A glutamate on one of the helices of ribonuclease VapC, from Acidobacteriota, marks the site considered here, with aspartates nearby and a small hydrophobic patch alongside. The binder is a nanobody, and both chains are numbered sequentially, without an antibody numbering scheme.

Target: MAEHAEVLVDSSVWVDYFNGEDEAVERLNFLIHGARILVCGQIRQEVLQGSRDEKAFAKVEKQMALWESIPEEPADFTEAAHLFARLRWKGMTIPPSDCLIAAVAIRKNLLLYTSDADFDEIPRLRRYKP

Starting nanobody: QVQLVESGGGSVQAGGSLRLSCAASGNIPSIYALGWFRQAPGKEREGVAALSTRRRKTYYADSVKGRFTVSLDNAKNTVYLQMNSLKPEDTALYYCAATLKKIPWNYLDEGEYSYWGQGTQVTVSA

Here is the predicted structure of the unmutated complex.
């Protein structure tokens, strides 16, 4: 494969991976060898904030520090607000955090790897298809 | 903005089965997850089973795995809890709960849920 895939990996996939879910483990391990794995600040927060105690937090923080960060920019928040509003005008409610993750992926032309169907409703968002 | 009404509780002998229902109304398209929680007398409320409407995935407490099944009937906007092989320790007030917010980690954490039903009693005699 001559692909230089840049993949933004959503918190749903990280959570499944850390929980040992077979599909997530297999597919993320495959991506690690062949793609550029990225995370944004929103994803880092979502993965870390669910930790049960300080020991678990530190362990997850150390693992997440291995991956390249894409910082959010002011324009991402504006685009996230626009995405949220447009979907809501159509009667669809998507978490604001998913709109922000999508905005980052769209701006940086990244493939989003997620197991969350909320992202199916977002236009112009490219998806990693495992 | 979401109303939840449980039904199907009752008394049953150990080894028996019950099916609880939770009818949801209101802002249904915004529901992210639905869960079943229970509270036995003198104990803290605990998560039993949950279903992500967005990830189409189910979650179970270890104490009920293999015995309880959560499912969703989209046409009726009703979530079910099928409880088989019931034990006296399953005796509790069972609550249906919903959230409109994303749950990254623990679908059985009551703190993630904002909308609650009134509860339905399940009593399992020895």
């Amino acid at each position: 494969m001559a692909e230089h895939a840049e993949v933004l990996v959503d918190s749903s996939v990280w959570v499944d991976y850390f929980n040992g879910e077979d599909e997530a483990v297999e597919r993320l391990n495959f991506l690690i060898h062949g793609a550029r794995i990225l995370v944004c600040g929103q994803i880092r927060q979502e993965v870390l904030q669910g930790s049960r105690d300080e020991k678990a937090f530190a362990k997850v923080e150390k693992q997440m520090a291995l991956w390249e960060s894409i910082p959010e920019e002011p324009a991402d928040f504006t685009e996230a607000a626009h995405l949220f509003a447009r979907l809501r005008w159509k009667g669809m409610t998507i978490p604001p955090s998913d709109c922000l993750i999508a905005a980052v992926a769209i701006r940086k032309n990244l493939l989003l790897y997620t197991s969350d169907a909320d992202f199916d409703e977002i236009p112009r968002l490219r998806r990693y298809k495992p | 903005q979401v109303q939840l009404v449980e039904s199907g509780g009752g008394s049953v002998q150990a080894g028996g089965s019950l099916r609880l229902s939770c009818a949801a109304s209101g802002n249904i398209p915004s529901i992210y997850a639905l869960g079943w929680f229970r509270q036995a007398p003198g104990k803290e409320r605990e998560g039993v089973a949950a279903l992500s409407t967005r990830r189409r995935k189910t979650y179970y407490a270890d104490s009920v795995k293999g015995r309880f099944t959560v499912s969703l009937d989209n046409a009726k906007n009703t979530v079910y809890l099928q409880m088989n092989s019931l034990k006296p320790e399953d005796t509790a007030l069972y609550y249906c709960a919903a959230t409109l917010k994303k749950i990254p980690w623990n679908y059985l954490d009551e703190g993630e849920y904002s909308y609650w039903g009134q509860g339905t009693q399940v009593t399992v005699s020895a």

Every verdict on binding below comes from scoring a predicted structure, so neither structures nor outcomes are measured. Substitutions are always in the binder, and each mutant is compared with the working design, the best found up to that point.

## Mutant 1: Pro29 to Arg, Arg54 to Val

Pro29 in CDR1 only grazes the target's Gly91. Arg54 in CDR2 forms a salt bridge with the target's Asp118 and a backbone hydrogen bond with Ala117. The mutant scores below the starting design and has no reliable pose. Valine cannot pair with a carboxylate, but either substitution could be responsible.

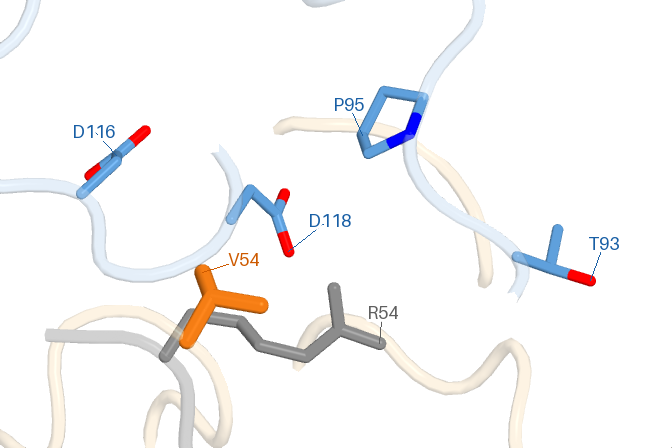
Arg54 to Val near the target's Pro95, Asp116 and Asp118, with the old side chain gray, the new one orange and target residues blue. These views use one predicted model apiece and draw its polar contacts as dashes; the description keeps to bonds found in a majority of the models.

## Mutant 2: Ser30 to Gly

Ser30 in CDR1 rests against the target's Thr93 and hydrogen-bonds to it. The mutant scores level with the working design. Glycine hardly reaches Thr93, which suggests that the hydrogen bond contributes little.

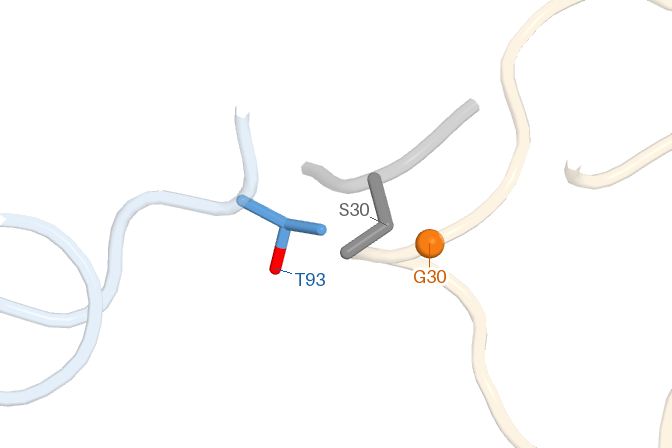
Ser30 to Gly beside the target's Thr93.

## Mutant 3: Arg54 to Lys, Lys102 to Asn

Arg54 pairs with the target's Asp118, while Lys102 in CDR3 forms salt bridges with its Asp10, Glu46 and Asp98. Together these substitutions are expected to hurt, and the model finds no convincing placement. Removing a positive charge from the acidic cluster is a plausible cause, although lysine may also be a poor replacement at position 54.

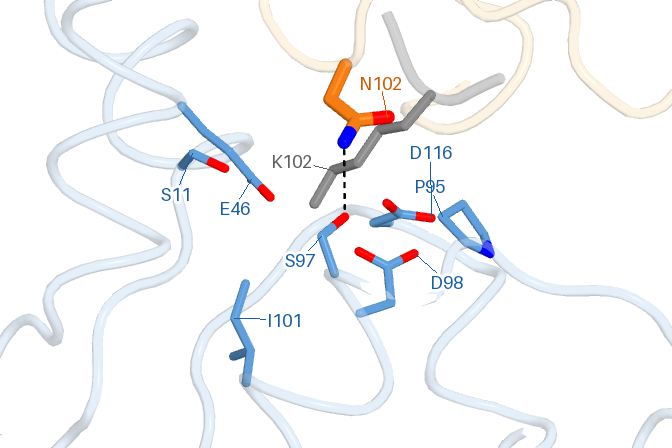
Lys102 to Asn among target residues including Glu46, Ser97 and Asp98.

## Mutant 4: Lys57 to Asn, Pro104 to Arg

Lys57 in CDR2 pairs with the target's Asp16 and Glu21, and Pro104 in CDR3 lies against its Glu46. This mutant underperforms in silico. Its pose is too uncertain to reveal why, but it does show that placing an arginine near acidic residues is no guarantee of improvement.

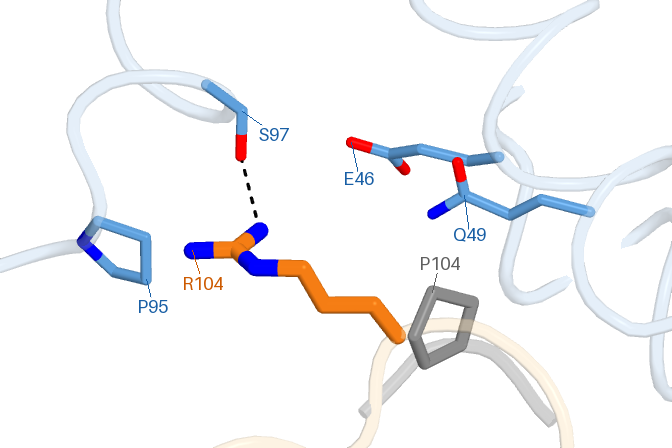
Pro104 to Arg with the target's Glu46, Gln49, Pro95 and Ser97.

## Mutant 5: Tyr32 to Ser

Tyr32 in CDR1 leans on the target's Pro95 and hydrogen-bonds to Asp116. The mutant scores above the working design and replaces it.

Ser32 makes no lasting contact, but the nanobody shifts. Binder Arg56 now meets Ala117, Ile103 meets Ser11, and Lys102 hydrogen-bonds to Ser97. Packing is lost between Arg54 and Asp118, Arg55 and Asp116, and Lys102 and Pro95. Removing the bulky ring probably lets the other loops settle more favorably.

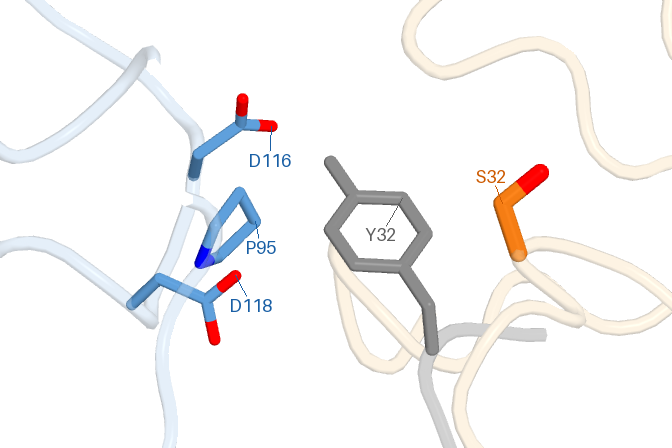
Tyr32 to Ser near the target's Pro95, Asp116 and Asp118.

## Mutant 6: Ser30 to Gly, Pro104 to Ile

In the shifted pose, Ser30 has no stable contact and Pro104 only brushes the target's Val15. The double mutant outperforms the working design by a wide margin in silico, and both substitutions join Ser32 from here on.

The contacts do not explain the gain. Gly30 and Ile104 touch no more than their predecessors, while binder Ile103 leaves Val15 and Trp105 loses its hydrogen bond to the Val47 backbone. Replacing proline may relax CDR3, but Ile104 is never tested alone, and Gly30 was neutral only in the earlier pose.

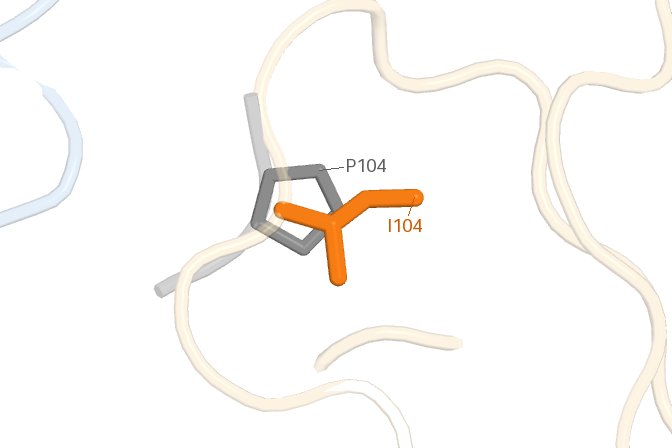
Pro104 to Ile, with no target residue close enough to be drawn.

## Mutant 7: Arg55 to Ser, Arg56 to Lys

Arg55 in CDR2 forms a salt bridge with the target's Asp16, lies along Ser12, and hydrogen-bonds to the Ser12 backbone and to Ser115. Arg56 rests on Ala117. The mutant scores below the working design.

Ser55 touches only Ser115, and Lys56 finds no regular partner. Binder Lys57 picks up Asp16 and Trp105 regains its bond to Val47, but these apparently fail to make up for the arginines.

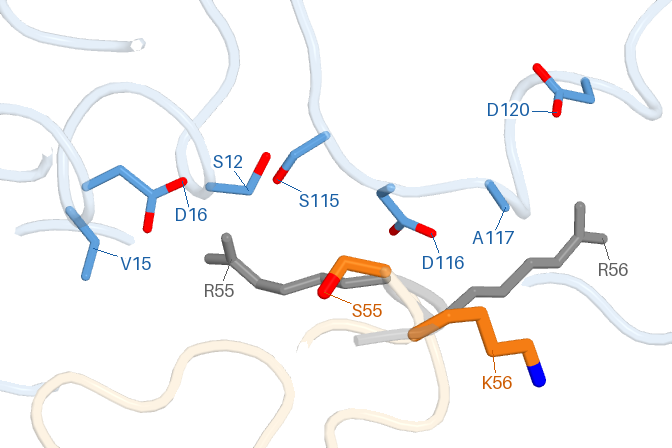
Arg55 to Ser and Arg56 to Lys near the target's Ser12, Asp16, Ser115 and Ala117.

## Mutant 8: Arg54 to Phe, Ile103 to Leu

In the working design, Arg54 forms salt bridges with the target's Asp98, Asp116 and Asp118, and Ile103 in CDR3 sits against its Ser11 and Glu46. These substitutions are expected to hurt considerably.

Phe54 keeps the backbone bond to Ala117 and packs against Pro95 and Asp118, while Leu103 adds Val15. The salt bridges disappear, as does the bond from binder Arg55 to Ser115. Nonpolar packing seems a poor exchange for charge pairing, though the leucine may share the blame.

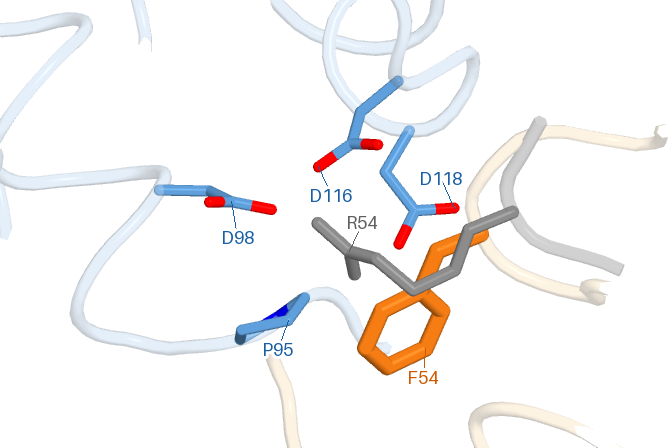
Arg54 to Phe among the target's Pro95, Asp98, Asp116 and Asp118.

## Mutant 9: Arg54 to Gly, Arg56 to Gln

Arg54 engages the target's aspartate cluster, and Arg56 covers its Ala117. The mutant falls far below the working design in predicted score.

Gly54 retains only the backbone bond to Ala117, Gln56 makes no persistent contact, and binder Arg55 comes away from Ser12. With less positive charge and a more flexible backbone, CDR2 probably loses much of its hold.

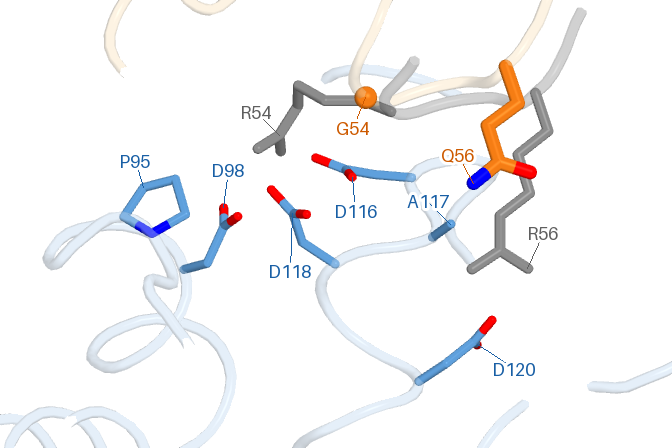
Arg54 to Gly and Arg56 to Gln near the target's Asp98, Asp116, Ala117 and Asp118.

## Mutant 10: Lys102 to Glu, Ile103 to Leu

Lys102 pairs with the target's Glu46 and Asp98 and hydrogen-bonds to Ser97, while Ile103 touches Ser11 and Glu46. In silico, the pair underperforms badly.

Glu102 keeps the Ser97 bond but brings a negative charge close to Glu46. Leu103 again reaches Val15, and binder Arg54 and Arg55 lose some contacts. Repulsion in place of attraction is the likely main cause, although it is not isolated.

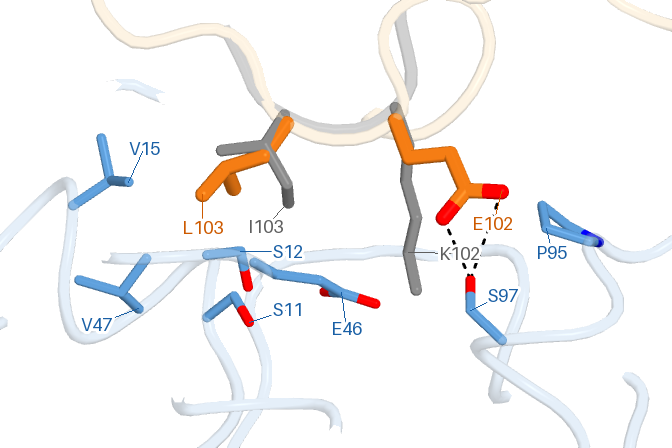
Lys102 to Glu and Ile103 to Leu near the target's Ser11, Val15, Glu46 and Ser97.

## Mutant 11: Arg56 to Tyr, Ile103 to Leu

Arg56 contacts the target's Ala117, and Ile103 its Ser11 and Glu46. This combination is expected to hurt.

Tyr56 preserves the Ala117 contact and Leu103 adds Val15, but binder Arg54 stops packing against Asp116 and Arg55 against Ser12. The lost charge or the altered branching could each disturb the fit. Every mutant with Leu103 has scored lower, though always with a second substitution.

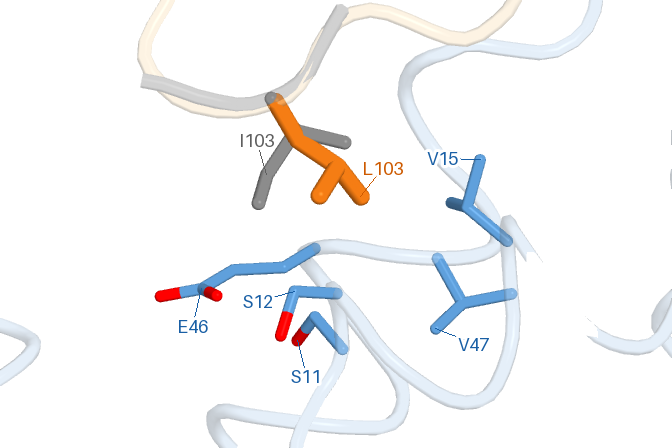
Ile103 to Leu beside the target's Ser11, Ser12, Val15, Glu46 and Val47.

## Mutant 12: Ser32 to Arg

Ser32 has no consistent contact with the target. With arginine there, the predicted score is essentially unchanged, and serine stays.

Arg32 forms salt bridges with the target's Asp116 and Asp118, while binder Arg54 gives up Asp98 and Asp116. The arginines seem to compete for the same carboxylates. Size alone therefore cannot explain the earlier result with tyrosine, whose rigid ring may be harder to accommodate.

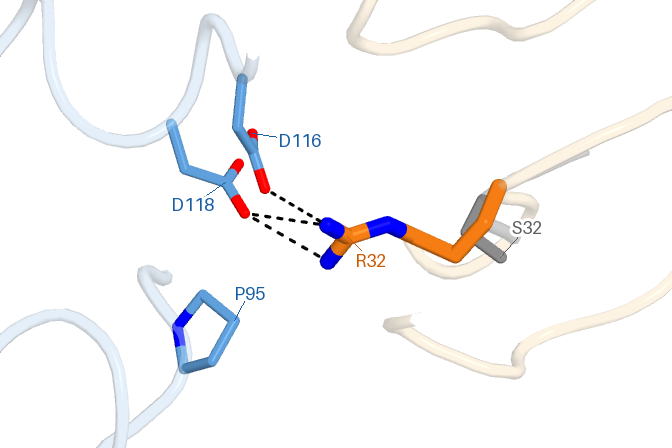
Ser32 to Arg near the target's Pro95, Asp116 and Asp118.

## Mutant 13: Arg55 to Tyr

Arg55 links the target's Ser12, Asp16 and Ser115. This single substitution scores far below the working design.

Tyr55 lies against Ser12, Ser115 and Asp116 without the salt bridge or hydrogen bonds. Binder Arg54 and Arg56 both lose their contacts with Ala117, so the ring probably displaces the neighboring part of CDR2 as well.

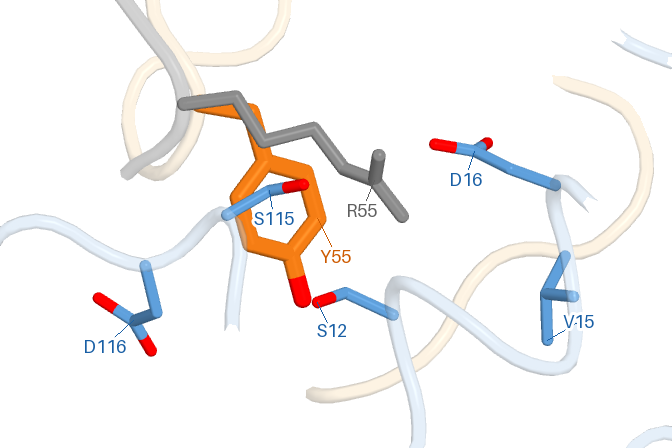
Arg55 to Tyr among the target's Ser12, Asp16, Ser115 and Asp116.

## Mutant 14: Arg55 to Thr

The same arginine, paired with the target's Asp16 and bonded to Ser12 and Ser115, now gives way to a small polar residue. The mutant underperforms in silico, though less severely than the tyrosine.

Thr55 reaches only Ser115, and binder Arg56 leaves Ala117. As with serine here, binder Lys57 takes over Asp16, which may soften the loss.

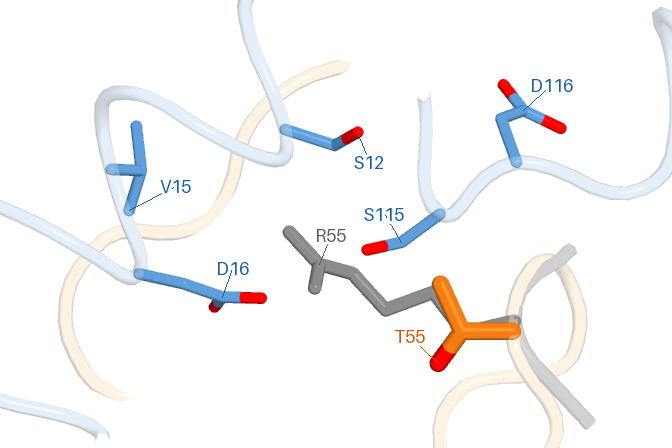
Arg55 to Thr near the target's Ser12, Asp16 and Ser115.

## Mutant 15: Arg54 to Glu

Arg54 faces the target's Asp98, Asp116 and Asp118. Reversing its charge is expected to hurt.

Glu54 keeps the backbone bond to Ala117 but sits near the like charges of Asp116 and Asp118, and binder Arg55 loses its bond to Ser115. The result supports a preference for positive charge. Since the drop is smaller than in the Phe54 and Gly54 double mutants, charge at this position probably does not explain those fully.

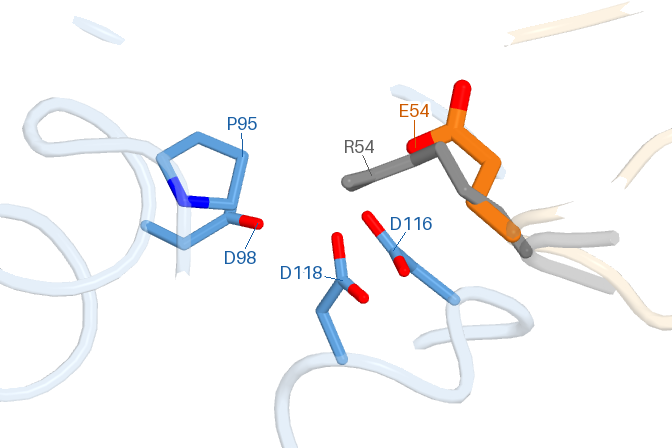
Arg54 to Glu facing the target's Asp98, Asp116 and Asp118.

## Mutant 16: Arg55 to Gln, Lys102 to Arg

Arg55 holds the target's Ser12, Asp16 and Ser115, while Lys102 holds its Glu46, Ser97 and Asp98. The mutant scores far below the working design.

Arg102 keeps the lysine's polar partners and adds salt bridges to Asp10 and Asp116, whereas Gln55 merely touches Ser115. Losing Arg55 is a likely cause, given the single substitutions there, and the effect of Arg102 itself remains unknown.

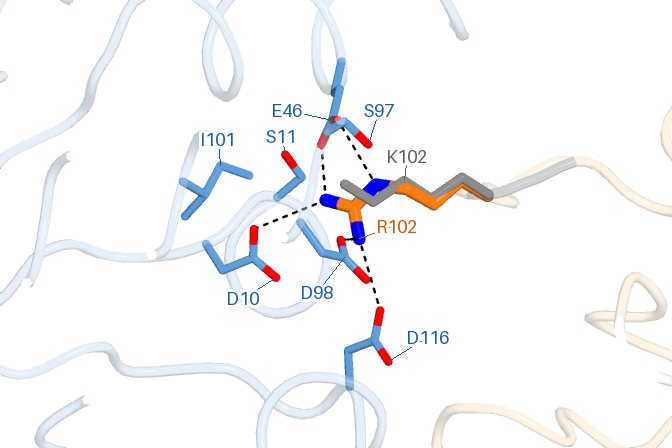
Lys102 to Arg among the target's Asp10, Glu46, Ser97, Asp98 and Asp116.

## What the target asks of a binder

The best design is mutant 6, carrying Ser30 to Gly, Tyr32 to Ser and Pro104 to Ile. It scores far above the start, with a moderately confident predicted interface.

Final nanobody: QVQLVESGGGSVQAGGSLRLSCAASGNIPGISALGWFRQAPGKEREGVAALSTRRRKTYYADSVKGRFTVSLDNAKNTVYLQMNSLKPEDTALYYCAATLKKIIWNYLDEGEYSYWGQGTQVTVSA

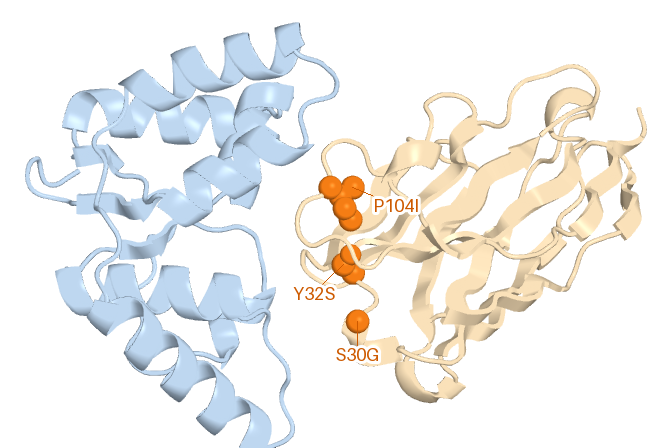
The final complex, with the target pale blue, the binder pale orange and side chains that differ from the start as orange spheres.

The predictions favor long, positively charged side chains at particular binder positions: Arg54 for the target's Asp98, Asp116 and Asp118, Arg55 for Asp16 and the nearby serines, and Lys102 for Glu46 and Asp98. Binder Arg56 on Ala117 and Ile103 on Ser11 and Glu46 add packing. Binder Trp105 covers the hydrophobic patch of Val15, Phe18, Val47 and Gly50, although no substitution tests its importance.

Around this core, the models prefer serine or arginine to tyrosine at position 32, and glycine at 30 together with isoleucine at 104. They disfavor acidic residues facing the target's carboxylates and short or aromatic replacements for Arg55. Extra salt bridges bring no predicted gain when they only take partners from another binder residue.